Engineer: What surface does this 77-residue minibinder cover?

Analyst: A stretch of strands and loops on TRIM2_3 from Mytilus, mixing hydrophobic side chains, charges and exposed backbone. All structures and outcomes here are computed, with no binding measured.

Engineer: The target sequence is MKRKQIKETISLDSYNYGIALKDNQLIYSGYDKGIRMINLYDESISDIVRDNMPSECYIVTFRDNIYHTNNETNTVTCYNLQGEIQWNFQNKSVLMSPRGIDVDTDGNVYVVGFSSNNVVVISPDGHRYREILTRSDGLCNPTSLYYRGPMNQLVANYYNKAYLFNLN

The starting binder, our first baseline, is MAAEELTKEEVLEILKEKVLEEAARNGIPVSDEHKAKVAKNLEEQAPGLTIEDMMAFISGSSNVKTITPEGRVKLRR

Predicted structure:
């Protein structure tokens, strides 16, 4: 087996909007290319979803699923690695302009609503949800988040400031 | 619920944590040597990044161009 060489960079074949790592593969959202996967070892490219994506989207992977936010349609979508939709969540009264997304070890999906000023948790099957942080908790126009499962902490931003919330 | 504002250095530590978590979840071995390489790579890039940039990368934003199997990360400005 050939000894692996460290690469400084790999150029992607399109302008990229969402990106995640899975099994030595880089999964990304290209403007007019949909969701693609590039093997980091040989740079081979495969199409996962062949559809247009919005200019601002976020991607996270967990196990063999891809979770994607579409801020223009106000949807959160779970795809498998073959690009088949497993579920789609949309509730404009609760989640508007979704952006940053994270998934815990049980498959619960955490997403910020940029326009709804909240964090929504979606169940692993996509059918149930609850708000865990709102504007009254100090959340305003978040774009990104990070969920620390063991400590039940959430980090979210307001532009160039970041805040840690203890959910306990 | 009281929020605690984080410093840029604290956000950088979260970014390091996220990169290592992603590597582990994807079957990439996480040795002490690998952790040190990731930390050094991110520390070298951090002066050119804002907190907002780092948070966007943490959340899987499209601002990342490459990640190596050893966890070396090239963050976009």
């Amino acid at each position: 087996m050939k000894r692996k060489q460290i690469k400084e960079t790999i150029s992607l074949d399109s302008y990229n909007y969402g990106i995640a790592l899975k099994d030595n593969q880089l999964i990304y959202s290209g403007y007019d290319k949909g969701i693609r996967m590039i093997n980091l070892y040989d740079e081979s490219i495969s199409d996962i979803v062949r559809d247009n994506m919005p200019s601002e989207c976020y991607i996270v992977t967990f196990r063999d699923n891809i979770y994607h936010t579409n801020n223009e349609t106000n949807t959160v979508t779970c795809y498998n690695l073959q690009g088949e939709i497993q579920w789609n969540f949309q509730n404009k009264s609760v989640l508007m302009s979704p952006r940053g997304i994270d998934v815990d070890t049980d498959g619960n999906v955490y997403v910020v609503g940029f326009s709804s000023n909240n964090v929504v948790v979606i169940s692993p099957d996509g059918h149930r949800y609850r708000e865990i942080l709102t504007r009254s908790d100090g959340l305003c126009n978040p774009t990104s988040l990070y969920y620390r499962g063991p400590m039940n902490q959430l980090v979210a931003n307001y532009y160039n400031k970041a805040y840690l919330f203890n959910l306990n | 619920m009281a929020a605690e504002e984080l410093t840029k250095e604290e956000v950088l530590e979260i970014l390091k944590e996220k990169v290592l978590e992603e590597a582990a979840r994807n079957g990439i071995p996480v040795s002490d040597e690998h952790k040190a390489k990731v930390a050094k790579n991110l520390e070298e890039q951090a002066p050119g990044l804002t907190i907002e940039d780092m948070m966007a990368f943490i959340s899987g934003s499209s601002n990342v161009k490459t990640i190596t199997p050893e966890g070396r990360v090239k963050l976009r400005r």

Take p.Glu4Arg, p.Asn26Arg and p.Lys65Phe. Binder Glu4 pairs backbones with target Leu164, Asn26 contacts target Leu21 and Asp23, and Lys65 grazes the target. Is predicted binding stronger or weaker?

Analyst: Weaker. Arg4 keeps the pairing, but Arg26 loses the hydrogen bond to target Asp23, Phe65 finds no partner, and the pose shifts. Arginine may be too long for position 26.

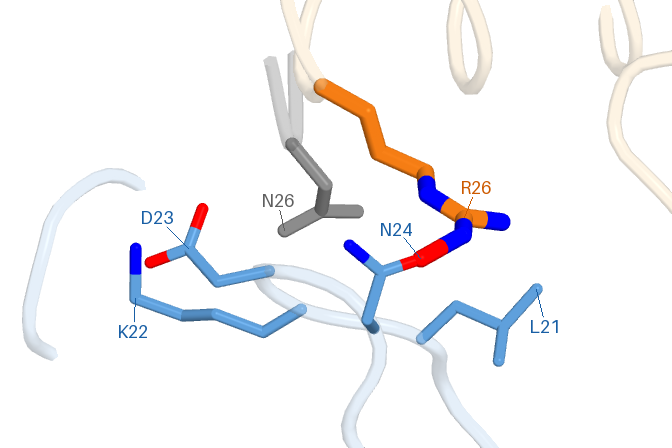
Binder p.Asn26Arg near target Leu21 and Asp23, with the old side chain gray, the new one orange and target residues blue. In every panel, a dashed line is a polar contact in that particular model; some don't hold up in repeat predictions, and the text doesn't count them.

Engineer: Next, p.Leu6Tyr, p.Ile51Tyr and p.Ser59Glu. Binder Leu6 and Ile51 rest on target Ala162, and Ser59 hydrogen-bonds to target Leu145's backbone. My colleague expects poorer binding. Do the predictions agree?

Analyst: Yes, by a wide margin. No reliable pose emerges, so I can only infer that larger side chains crowd these sites.

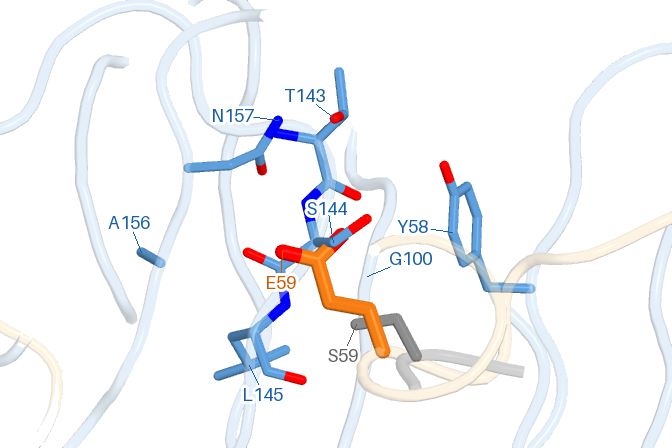
Binder p.Ser59Glu, overlaid on the earlier pose, near target Tyr58, Ser144 and Leu145.

Engineer: Consider p.Glu21Phe, p.Gly60Ser and p.Lys74Glu. Binder Glu21 hydrogen-bonds to target Tyr146, Gly60 pairs backbones with target Ile19, and Lys74 brushes target Glu8. Do they favour predicted binding?

Analyst: They disfavour it. Both hydrogen-bonding contacts vanish, and Glu74 sits idle. The loop may need glycine's flexibility.

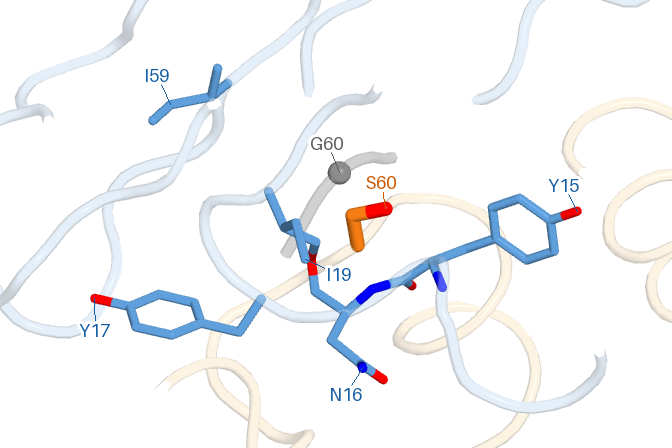
Binder p.Gly60Ser near target Tyr17 and Ile19.

Engineer: Could p.Glu4Lys, p.Ser31Asp and p.Ile58Met boost binding? Binder Glu4 has its backbone pairing, Ser31 has no steady partner, and Ile58 lies against target Tyr146.

Analyst: Yes, a boost is predicted, making this the baseline. Lys4 and Met58 keep those contacts, and Asp31 makes none. The pose shifts and binder Arg25 bonds to target Val103's backbone, but no single mutation can be credited.

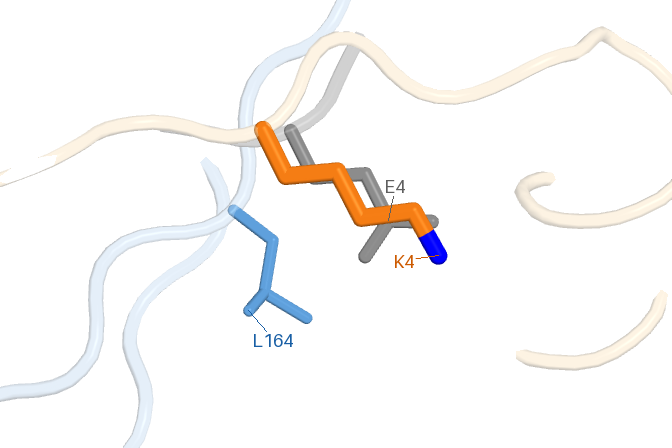
Binder p.Glu4Lys beside target Leu164.

Engineer: What happens to affinity with p.Leu6Met, p.Ile51Gln and p.Arg77Tyr? Binder Leu6 covers target Val155, Ala162 and Leu164, Ile51 covers target Asn160 through Ala162, and Arg77 is free.

Analyst: Predicted affinity falls sharply. Met6 keeps its contacts and Tyr77 reaches target Thr9 and Ser11. However, Gln51 trades its packing for a hydrogen bond, and binder Glu52 loses hold. That site probably prefers a hydrophobic side chain.

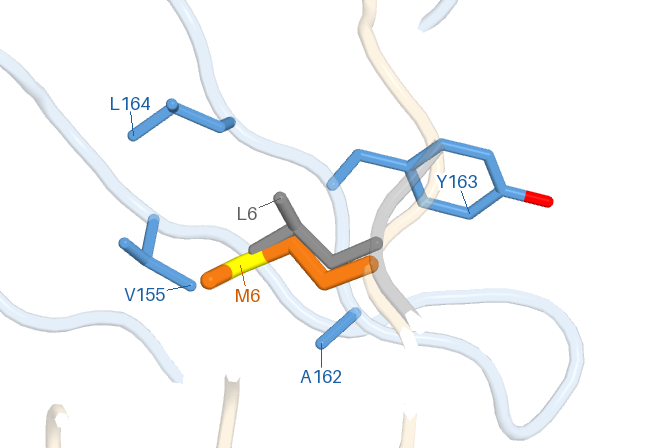
Binder p.Leu6Met among target Val155, Ala162, Tyr163 and Leu164.

Engineer: Does a design with p.Met1Leu and p.Glu70Leu outperform the baseline? Binder Met1 touches target Leu133 and Phe165, while Glu70 has no lasting contact.

Analyst: No, they are predicted to perform alike, so the baseline stays. Leu1 only skims the target and Leu70 is unengaged, suggesting Met1's packing matters little.

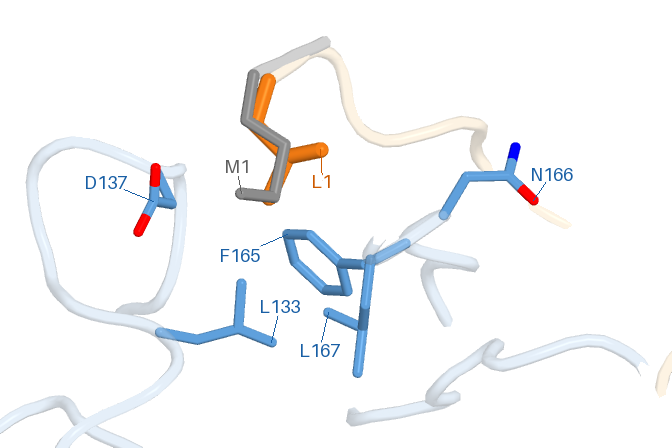
Binder p.Met1Leu near target Leu133 and Phe165.

Engineer: Now p.Arg25Lys, p.Lys74Phe and p.Arg77Pro. Binder Arg25 and Lys74 bond to the backbones of target Val103 and Lys7 respectively, and Arg77 is free. Stronger or weaker?

Analyst: Neither; predicted binding is comparable, and the baseline stands. Lys25, also a long hydrogen-bond donor, preserves the bond. Phe74 and Pro77 make no steady contact, apparently at little cost.

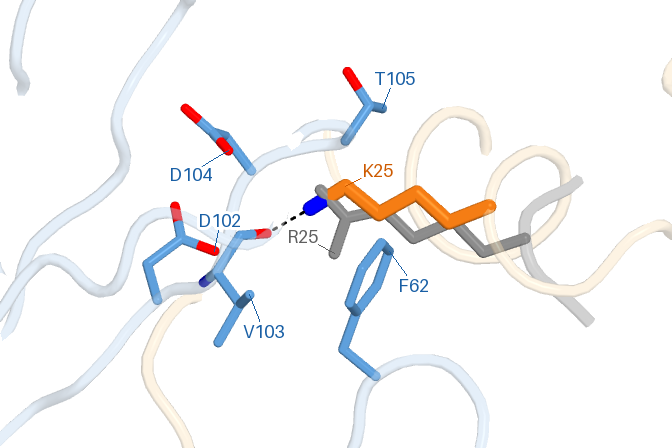
Binder p.Arg25Lys near target Phe62 and Val103.

Engineer: With p.Ile14Leu and p.Glu22Ile, my colleague expects weaker binding. Binder Ile14 touches target Tyr146, and Glu22 sits near target Asp102. Is that the prediction?

Analyst: No, modelled binding is stronger, and this becomes the baseline. Leu14 reaches target Tyr146, Arg148 and Val155, and Ile22 meets target Tyr17. Broader packing and relief from charge repulsion may both help, although the shifted pose brings binder Glu21 near target Asp102.

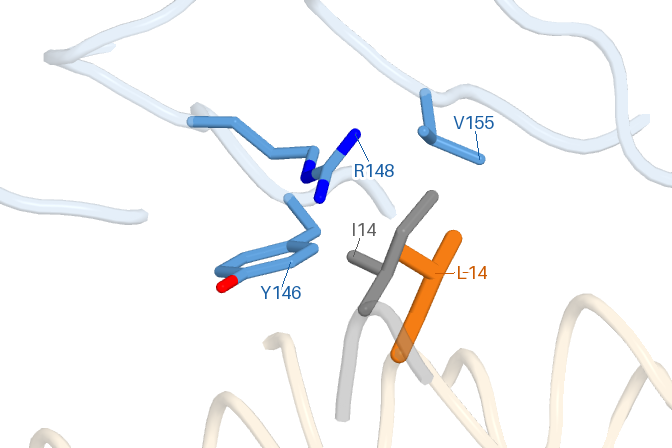
Binder p.Ile14Leu beside target Tyr146, Arg148 and Val155.

Engineer: Do p.Met55Tyr, p.Ser62Leu and p.Pro69His favour binding? Binder Met55 nestles among target Ser144, Leu145, Val155 through Asn157, and Ala162. Ser62 hydrogen-bonds to target Cys57, and Pro69 grazes target Ile10.

Analyst: The prediction strongly disfavours them. Tyr55 adds hydrogen bonds to target backbone and His69 meets target Ile6, but Leu62 loses its bonds and the pose moves. The ring may fit only by displacing the binder.

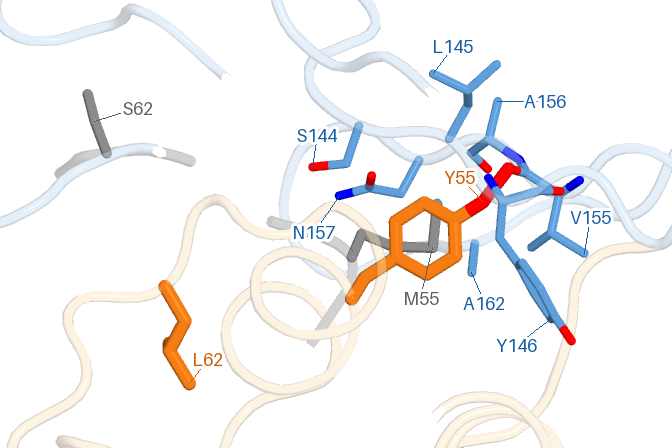
Binder p.Met55Tyr and p.Ser62Leu, with target Ser144, Tyr146, Val155 and Ala156.

Engineer: Could p.Met1Ile, p.Glu17Ala and p.Arg25His raise affinity? Binder Met1 touches target Leu133 and Phe165, Glu17 bonds to target Tyr146 and Arg148, and Arg25 contacts target Phe62 and Val103.

Analyst: No, a reduction is predicted. All the replacements make only glancing contact. Alanine cannot form the salt bridge to target Arg148, and histidine probably lacks arginine's reach.

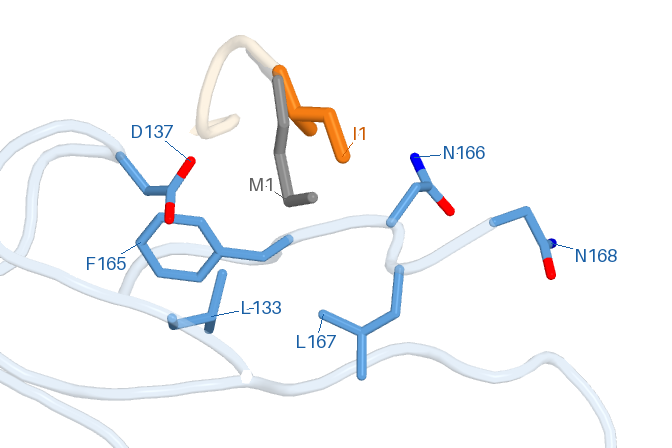
Binder p.Met1Ile near target Asp137, Asn166 and Leu167.

Engineer: What happens with p.Lys37Ala and p.Leu75Phe? Neither binder position has a steady target partner.

Analyst: Predicted affinity holds steady, and so does the baseline. The pose adjusts, but both replacements stay out of the interface, which likely explains the tolerance.

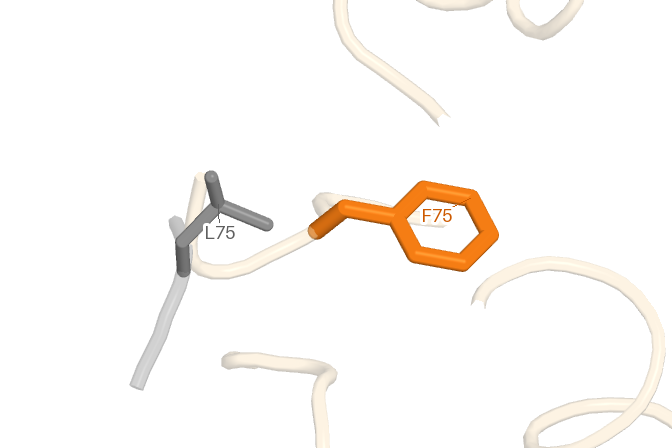
Binder p.Leu75Phe, with the old binder overlaid on the new pose and no target residue close enough to draw.

Engineer: Binder Asn41, Lys65 and Glu70 also lack steady partners. Does a design with p.Asn41Asp, p.Lys65Leu and p.Glu70Ile outperform the baseline?

Analyst: Yes, in the prediction, and it takes over as baseline. Only Ile70 makes contact, against target Glu8. As the pose shifts, binder Asn26 and Ser62 bond to the backbones of target Asp23 and Tyr17. Removing an acid near target Glu8 might help, but the earlier design with Leu70 gained nothing, so the cause is uncertain.

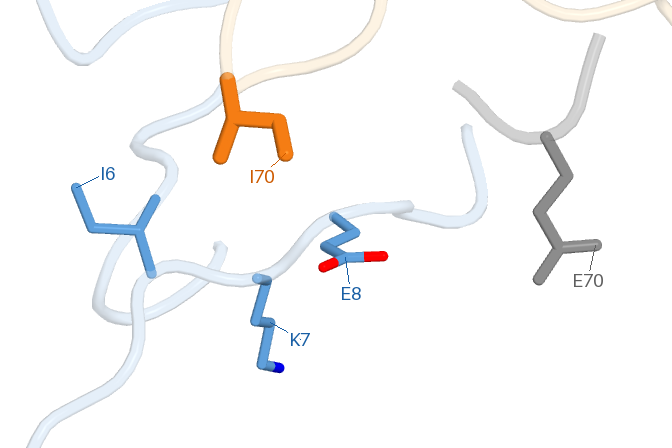
Binder p.Glu70Ile near target Lys7 and Glu8, with the old binder overlaid on the new pose.

Engineer: Take p.Glu17Gly and p.Glu21Trp. Binder Glu17 holds target Tyr146 and Arg148, while Glu21 faces the like charge of target Asp102. Stronger or weaker?

Analyst: Far weaker, as modelled. Gly17 loses both partners, Trp21 merely brushes target Val103, and binder Arg25 loses its bond there. Glycine may also loosen the helix.

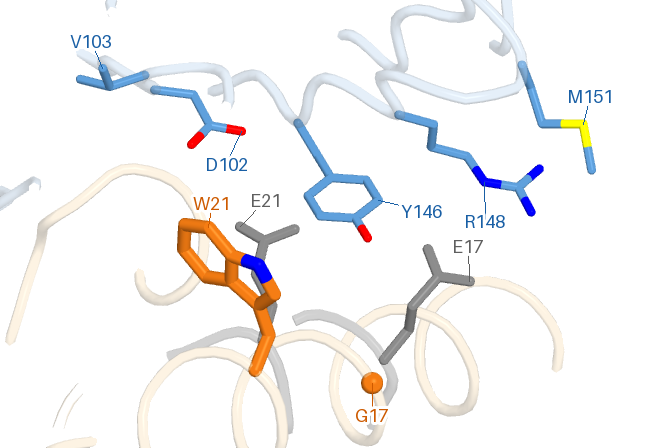
Binder p.Glu17Gly and p.Glu21Trp near target Asp102, Tyr146 and Arg148.

Engineer: My colleague expects p.Asn26Arg, p.Met55Ala and p.Ala56Glu to weaken binding. Binder Asn26 contacts target Leu21 through Asp23, Met55 fills its pocket, and Ala56's backbone bonds to target Ser144. Do the predictions agree?

Analyst: Yes, they show a large drop. Arg26 moves to target Tyr17 through Ile19, and Glu56 bonds to target Tyr58 and Thr143. Ala55 gives up most of the pocket, a loss those polar contacts probably cannot offset.

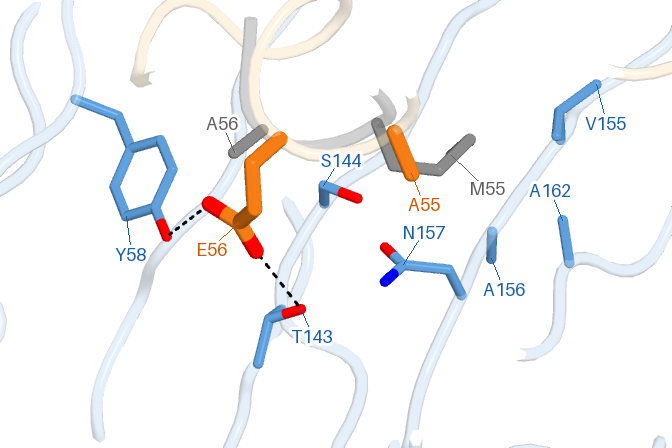
Binder p.Met55Ala and p.Ala56Glu near target Tyr58, Thr143, Ser144 and Asn157.

Engineer: Do p.Ile51Leu, p.Ser59Lys and p.Gly60Asn favour binding? Binder Ile51 covers target Asn160 through Ala162, Ser59 bonds to the backbones of target Ile101 and Leu145, and Gly60 pairs with target Ile59.

Analyst: They are predicted to disfavour it heavily. Leu51 retains only target Lys161, Lys59 disengages, and Asn60 loses the pairing. These sites seem to select for shape and size.

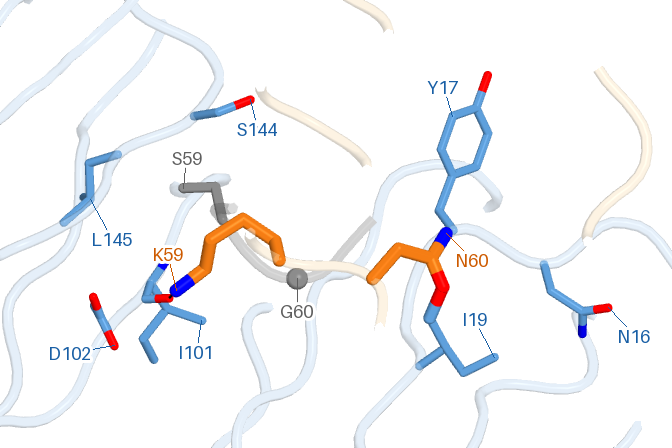
Binder p.Ser59Lys and p.Gly60Asn near target Tyr17, Ile19, Ile101 and Leu145.

Engineer: Could p.Lys4Arg, p.Gly60Asn and p.Thr68Asn boost binding? Binder Lys4 and Gly60 pair backbones with target Leu164 and Ile59, and Thr68 skims target Glu8 and Leu21.

Analyst: No, predicted binding declines. Arg4 keeps its pairing and Asn68 is unengaged. Asn60 switches to target Tyr17's backbone while binder Ser59 and Ser61 lose packing, again suggesting this loop suits glycine.

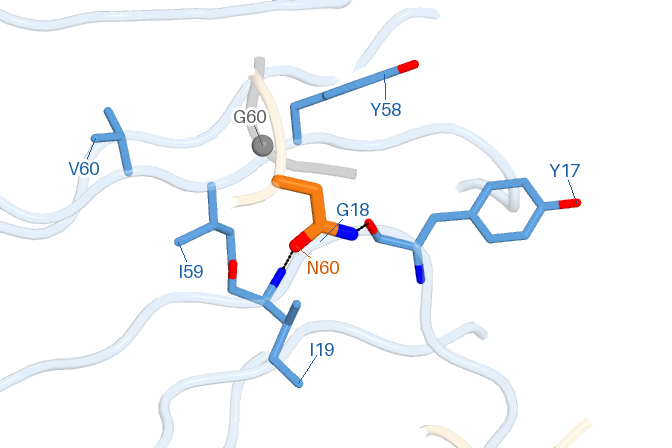
Binder p.Gly60Asn near target Tyr17, Ile19 and Ile59.

Engineer: What happens with p.Glu17Trp and p.Glu21His? Binder Glu17 still holds target Tyr146 and Arg148, and Glu21 still faces target Asp102.

Analyst: Predicted affinity falls. Neither ring finds a steady partner, so bulk seems no substitute for the salt bridge.

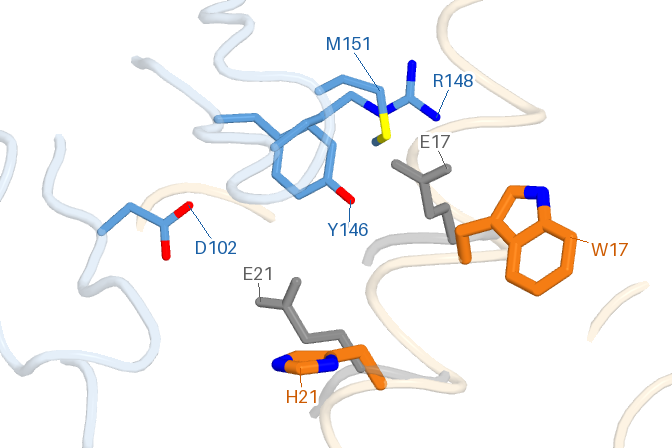
Binder p.Glu17Trp and p.Glu21His near target Asp102, Tyr146 and Arg148.

Engineer: Which design is best overall?

Analyst: The one combining p.Glu4Lys, p.Ile14Leu, p.Glu22Ile, p.Ser31Asp, p.Asn41Asp, p.Ile58Met, p.Lys65Leu and p.Glu70Ile. It is predicted to bind far better than the start, with a confidently modelled interface.

Its sequence is MAAKELTKEEVLELLKEKVLEIAARNGIPVDDEHKAKVAKDLEEQAPGLTIEDMMAFMSGSSNVLTITPIGRVKLRR

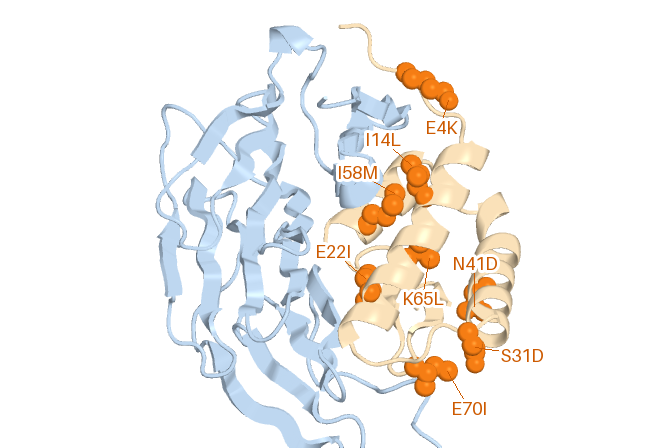
The final complex, with the target pale blue, the binder pale orange and changed side chains as orange spheres.

Engineer: What does this target want from a binder?

Analyst: The predictions favour aliphatic side chains over target Tyr146, Val155 and Ala162, supplied by binder Leu6, Leu14, Ile51, Met55 and Met58. They favour Glu17 opposite target Arg148, Lys18 opposite target Asp102, and a hydrophobic residue at binder position 22. Target backbone is best met by binder Arg25 or Lys25, Asn26, and the small Ser59, Gly60 and Ser62.

Because mutations came in groups, individual effects remain inferences. Still, the predictions argue against removing binder Glu17's charge, enlarging positions 59 and 60, replacing Ile51, or putting either a ring or a much smaller side chain in place of Met55.